# Interface variants of a minibinder against a bacterial anti-sigma factor antagonist

Target, a bacterial anti-sigma factor antagonist: MASQPPRRRRLEVEDIGDIAVVNFVDKKILDEQNIQMIGDDLFRLVDELGRRKVLLNFGNVEFMSSAALGKLITLHRKLQAVQGKLVLCKIAKDILDVFKITKLDKILTIFPDEQAGLQGF

Starting minibinder: MSREEEIQRNYEDLMAPPLGEFARIIRRYGLEEAFDPLLSEPVLTEEAFMRAVYRAAELLYERKRALGQ

The predicted pose of the binder on its target:
Amino acid sequence: MASQPPRRRRLEVEDIGDIAVVNFVDKKILDEQNIQMIGDDLFRLVDELGRRKVLLNFGNVEFMSSAALGKLITLHRKLQAVQGKLVLCKIAKDILDVFKITKLDKILTIFPDEQAGLQGF
Amino acid sequence: MSREEEIQRNYEDLMAPPLGEFARIIRRYGLEEAFDPLLSEPVLTEEAFMRAVYRAAELLYERKRALGQ
């Protein structure tokens, strides 16, 4: 029975102190299956790996859909439930505009770059 | 296409495309009020966000018809 190939990596995670700094591999987070897999990987950081301080760096993300925003909301809730913190940074201007339209900028913690984000824990 | 089917299609059109297109539609038809309830949610959930998008899809249906589109 042939083994399955390794699951394609969608997140790159680097530790800076106790902060998990997460970068997205894909420029486009539009496909429903990809969004689900990215969500699952993000949730594992909290649920399985016990991470409490998570910084998402959107520097490589050029396009995302409103469905992907739902995954961010769920991650935010999971971190709140364990008294952790979610910080977002380096969100493209046209995407950040959507956070404002949907009011998510008032609920989620957003900084312009990674350095500022690291200081927001 | 029935009202229900058109609203469902609007919802899918709002959920799938890049956020730039999402923003363009929301602004063009003045749908921002659909998201006001998120600020008063005691616990913000993915489901509450999806309900807000569905509300935007309902408003889109109404405003397209008011504009004769």
């Amino acid at each position: 029975m042939a083994s399955q190939p390794p699951r394609r990596r969608r997140l790159e995670v680097e530790d800076i102190g106790d902060i998990a700094v997460v970068n997205f591999v894909d420029k486009k987070i539009l496909d429903e299956q990809n969004i689900q897999m990215i969500g699952d990987d993000l949730f594992r950081l909290v649920d399985e790996l016990g991470r409490r301080k998570v910084l998402l760096n959107f520097g490589n993300v050029e396009f995302m859909s409103s469905a992907a925003l739902g995954k961010l909301i769920t991650l935010h809730r999971k971190l709140q439930a364990v008294q952790g913190k979610l910080v977002l940074c380096k969100i493209a201007k046209d995407i950040l505009d959507v956070f404002k339209i949907t009011k998510l900028d008032k609920i989620l913690t957003i900084f312009p770059d990674e350095q500022a984000g690291l200081q927001g824990f | 296409m029935s009202r229900e089917e058109e609203i469902q299609r609007n919802y899918e059109d709002l959920m799938a495309p890049p956020l730039g297109e999402f923003a363009r539609i929301i602004r063009r038809y003045g749908l921002e009020e659909a998201f006001d309830p998120l600020l008063s949610e005691p616990v913000l959930t993915e489901e509450a966000f999806m309900r807000a998008v569905y509300r935007a899809a309902e408003l889109l249906y109404e405003r397209k018809r008011a504009l004769g589109q």

All structures and binding outcomes described here were predicted by computation, and none was measured.

## Helices 1 and 2

The first mutant carried Asn10Ile in binder helix 1, where the asparagine made no lasting contact with the target. Predicted binding was about the same, and the starting design remained the parent sequence. The isoleucine found no partner either, which probably explains the indifference, although binder Pro18 lost contact with target Phe63, and binder Thr45 with target Arg77.

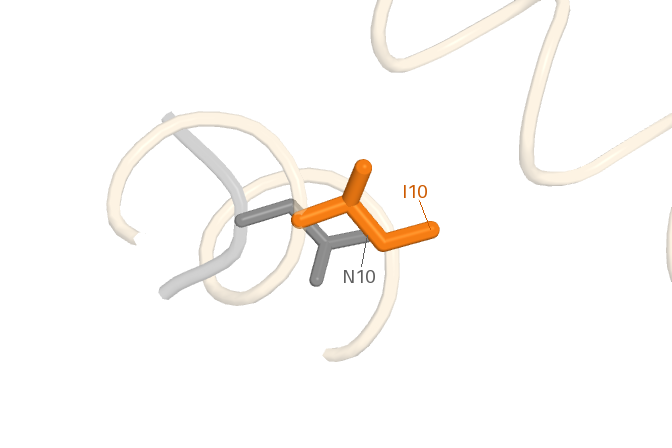
Asn10Ile, with the old side chain gray and the new one orange; target residues, blue in other close-ups, are too distant to appear. Each close-up shows one of several predicted models, with close polar atoms joined by dashes; the description keeps to bonds found in a majority of the models.

Ala23Gly removed a helix 2 methyl group that only grazed target Val98 and Ile101. The calculation favored this mutant, which became the parent sequence. Glycine stayed in equally faint contact with both residues. Since it usually destabilizes a helix and gained no interaction here, the benefit had no evident explanation.

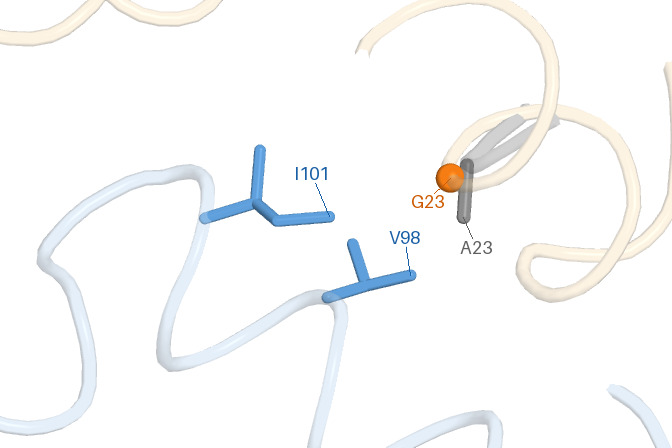
Ala23Gly beside target Val98 and Ile101.

Leu19Tyr replaced a helix 2 leucine that nestled among target Met64, Ser65, Ser66, Leu69 and Val98 and shared a backbone hydrogen bond with Met64. The mutant was predicted to bind far worse and was dropped. Tyrosine held no consistent contact, while binder Pro18 left target Leu30 and Phe63, and binder Met15 stopped packing against target Ser66. The long, hydroxyl-tipped ring probably could not fit the leucine's site.

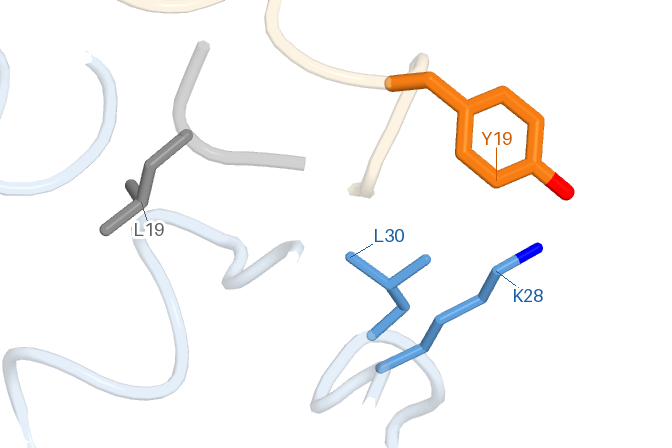
Leu19Tyr near target Lys28 and Leu30, with the old binder overlaid on the new pose.

Farther along helix 2, Ile26Ala shortened a side chain that rested on target Ile101. The modelled interface improved, and the swap joined Ala23Gly in the parent sequence. Alanine still reached Ile101, and binder Glu32 now touched that residue too and formed a backbone hydrogen bond with target Lys103. Removing the branched side chain may have let helix 3 settle closer.

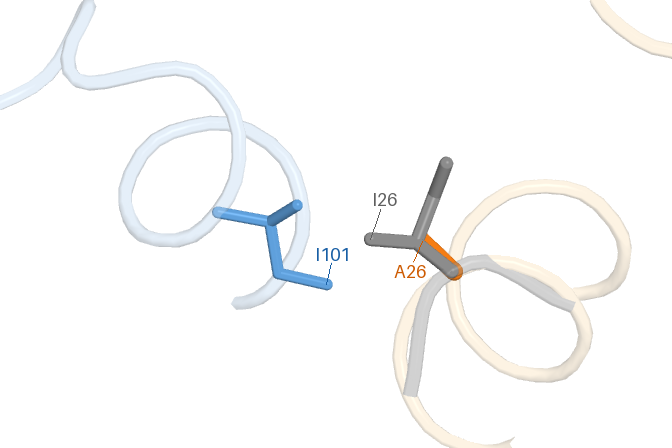
Ile26Ala against target Ile101.

## Around the target's Ser66 helix

Glu46Trp changed a helix 4 glutamate that lay against target Gly70 and hydrogen-bonded to Thr74. The predicted effect was neutral, so the parent sequence stood. Tryptophan spread across target Ser66, Leu69, Gly70 and Ile73, and a backbone hydrogen bond to Ser66 passed from binder Leu14 to Met15. The broader packing may only have offset the lost bond to Thr74.

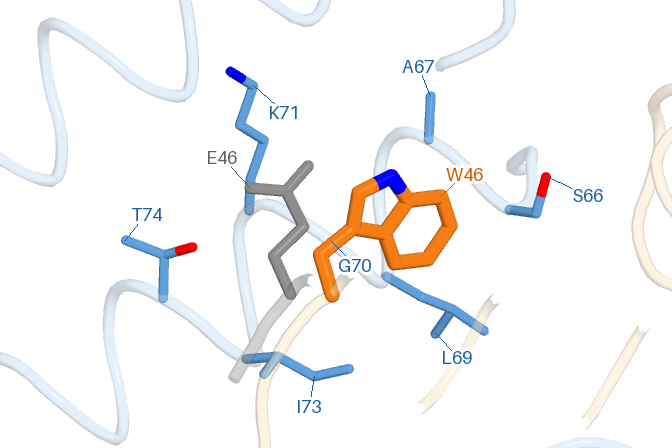
Glu46Trp along the target helix bearing Ser66, Leu69, Gly70, Ile73 and Thr74.

In helix 1, Leu14Phe enlarged a residue that met the target through a backbone hydrogen bond to Ser66. It came out level in the prediction and was not kept. Phenylalanine preserved the bond and added nothing, consistent with a position that contributed through its main chain.

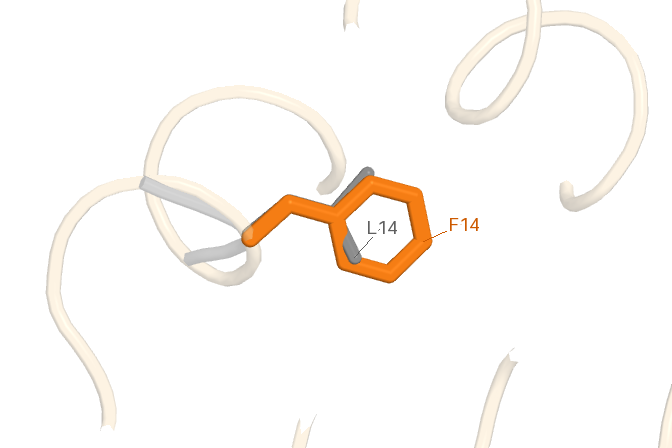
Leu14Phe, with no target residue near enough to be drawn.

Leu19Phe put an aromatic ring in place of the leucine lodged among target Met64, Ser65, Ser66, Leu69 and Val98. The calculation disfavored it, and leucine stayed. Phenylalanine retained those contacts and the Met64 backbone bond and also reached target Ile95, but binder Glu32 lost its hydrogen bond to target Lys103. Together with the tyrosine result, this suggested that a ring crowded the site, and that adding a hydroxyl made the fit much poorer.

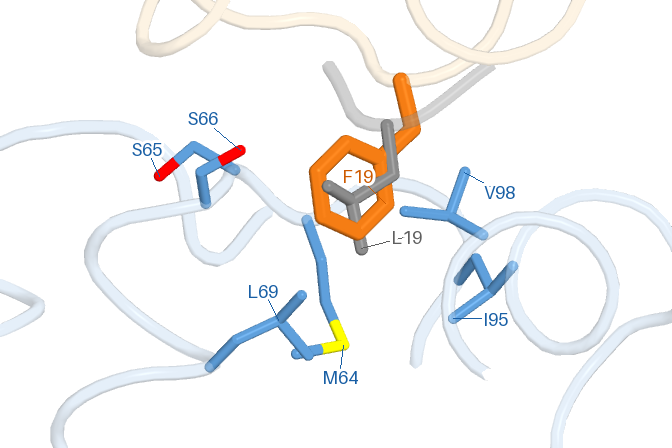
Leu19Phe among target Met64, Ser65, Ser66, Leu69, Ile95 and Val98.

Phe22Val removed a helix 2 ring that leaned on target Val98 and Thr102. This mutant came out ahead in the prediction and became the parent sequence. Valine itself only brushed target Ser66, but binder Leu19 now reached target Ile95, and binder Phe35 met target Ile101. The bulky ring may have been holding these neighbors away from the surface.

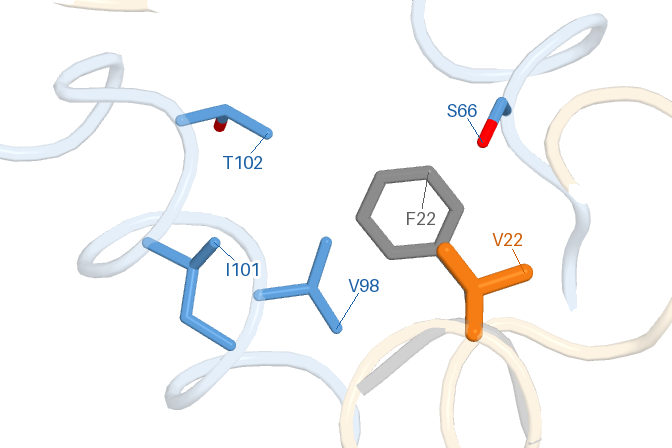
Phe22Val with target Ser66, Val98, Ile101 and Thr102.

Met15Ser altered a helix 1 residue that both packed against target Ser66 and Ala67 and hydrogen-bonded to them, backbone to backbone. Predicted binding hardly moved, and methionine was retained. Serine kept only the Ser66 bond, while binder Glu46 gained a salt bridge to target Lys71. Either the methionine side chain contributed little or the new bridge compensated for it.

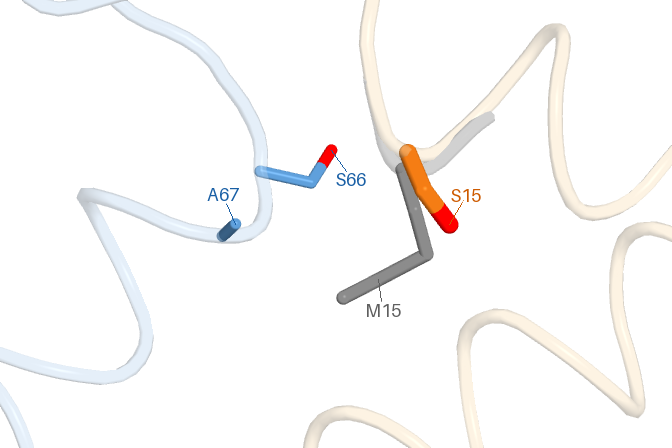
Met15Ser next to target Ser66 and Ala67.

## The binder's loop before helix 4 and the target's loops

Leu44Glu introduced a charge into the binder loop, where leucine had covered target Ile73 and Ile107. The calculation showed no real preference, leaving the parent sequence unchanged. Glutamate gave up that packing and made a backbone hydrogen bond to target Arg77. Binder Glu46 paired with target Lys71, while binder Glu32 and Phe35 slipped off target Ile101. The polar gains may have balanced the losses.

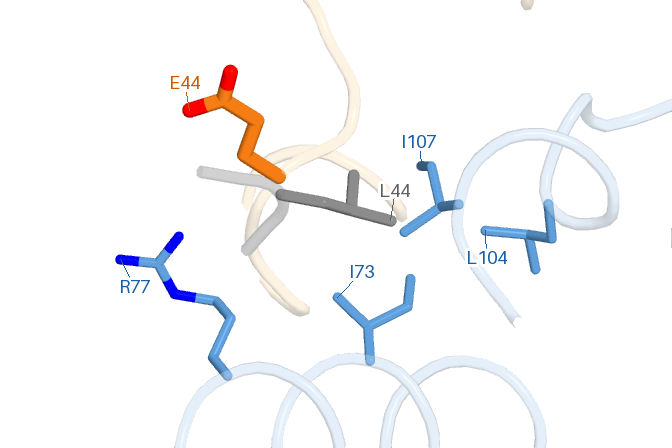
Leu44Glu near target Ile73, Arg77, Leu104 and Ile107.

Leu19Tyr was then made in the parent sequence containing Val22 and Ala26, where the leucine touched target Ile95 as well as Met64, Ser65, Ser66, Leu69 and Val98. The modelled interface deteriorated sharply, and the swap was discarded. Tyrosine touched only target Phe63, the Met64 backbone bond disappeared, and binder Pro18 again lost target Leu30 and Phe63. Smaller neighbors on helix 2 had apparently made no room for the ring.

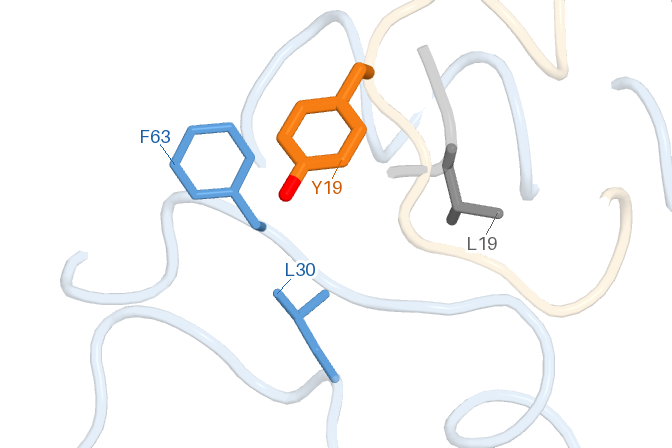
Leu19Tyr near target Leu30 and Phe63, with the old binder superimposed on the new pose.

Leu39Pro replaced a helix 3 leucine lying against target Lys103 and Lys106. The mutant was predicted to bind about as well as the parent sequence and was not carried forward. Proline kept only the Lys103 contact. Packing against the flexible Lys106 probably counted for little, and this spot seemed to tolerate a residue that often disrupts helices.

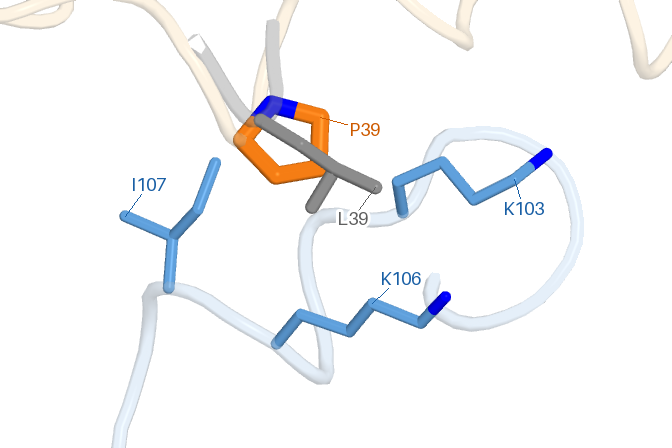
Leu39Pro beside target Lys103, Lys106 and Ile107.

Val43Ala trimmed a binder loop residue that touched target Arg77. The predicted effect was negligible, so valine stayed. Alanine had no persistent contact, but binder Leu44 gained a backbone hydrogen bond to Arg77, and binder Glu46 a salt bridge to target Lys71. The loop appeared to have comparable alternative ways of meeting the target.

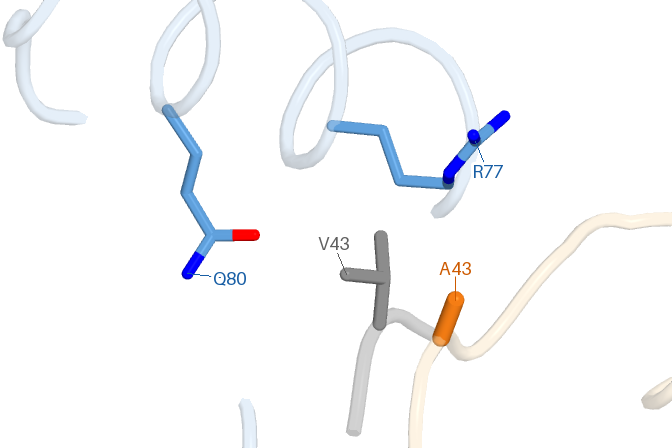
Val43Ala near target Arg77 and Gln80.

## The target-facing sides of helices 1, 2 and 4

Ala16Thr added a branched, polar side chain in helix 1, where alanine lay just within reach of target Leu30 and Ser65. The prediction was essentially a tie, and the parent sequence was kept. Threonine skimmed the same residues, probably too lightly for its chemistry to matter.

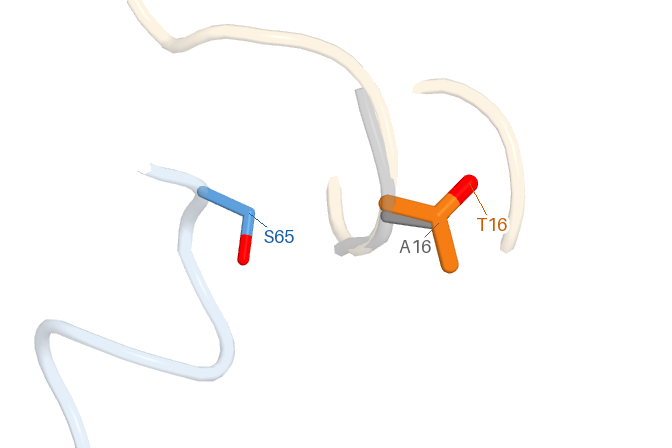
Ala16Thr beside target Ser65.

Ala26Asn placed an amide at the helix 2 position resting on target Ile101. The calculation neither favored nor disfavored it, and alanine remained. Asparagine still touched Ile101, and binder Val22 gained target Val98. However, binder Arg27 lost its salt bridge to target Asp97 and its contact with Ile101, and binder Leu19 withdrew from target Ile95. With both alanine and asparagine accepted, isoleucine's drawback may have been its branched bulk close to the backbone.

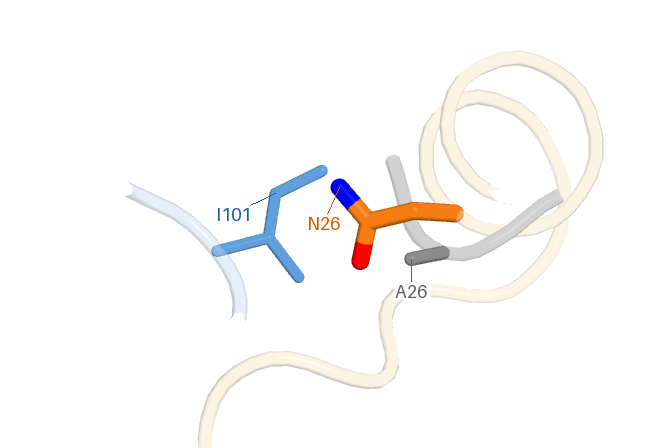
Ala26Asn against target Ile101.

Phe49Thr exchanged the helix 4 ring that sat among target Ser66, Leu69, Ile73, Thr102 and Leu104 for a small polar side chain. The predicted effect was strongly negative, and phenylalanine was retained. The binder could no longer be placed reliably on the target, so no new contacts could be assigned. Threonine was probably too short and too polar to fill this largely hydrophobic site.

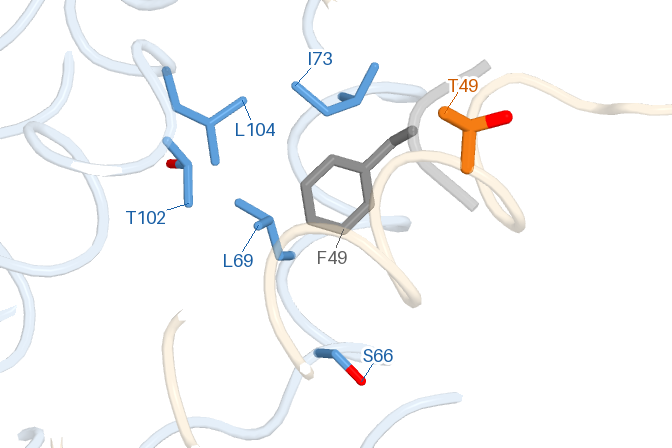
Phe49Thr with target Ser66, Leu69, Ile73, Thr102 and Leu104.

## The whole interface

The best design overall was Phe22Val/Ala23Gly/Ile26Ala, which was predicted to bind far better than the starting minibinder and had a confidently modelled interface.

Final sequence: MSREEEIQRNYEDLMAPPLGEVGRIARRYGLEEAFDPLLSEPVLTEEAFMRAVYRAAELLYERKRALGQ

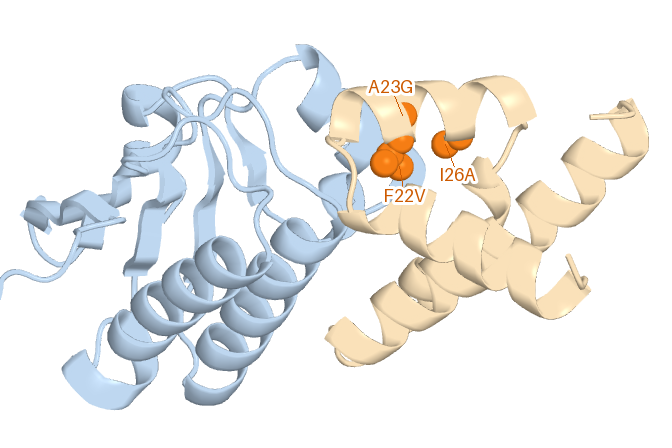
The final complex, with the target pale blue, the binder pale orange and the Phe22Val/Ala23Gly/Ile26Ala positions as orange spheres.

The predictions favored a binder with hydrophobic anchors at positions 19 and 49. Leucine suited position 19, fitting against target Leu69, Ile95 and Val98 while its backbone bonded to Met64. Phenylalanine suited position 49, against target Leu69, Ile73 and Leu104. Where helix 2 faced target Val98, Ile101 and Thr102, smaller residues were preferred: valine at 22, glycine at 23 and alanine at 26, with asparagine about equal there.

Binder positions 10, 14, 15, 16, 39, 43, 44 and 46 each tolerated the single swap tried, without predicted gain. The calculations argued against aromatic rings at 19, especially tyrosine, a small polar residue at 49, and bulky hydrophobic side chains at 22 and 26. Reaching more of the target, as Phe19 and Trp46 did, was not enough to improve predicted binding.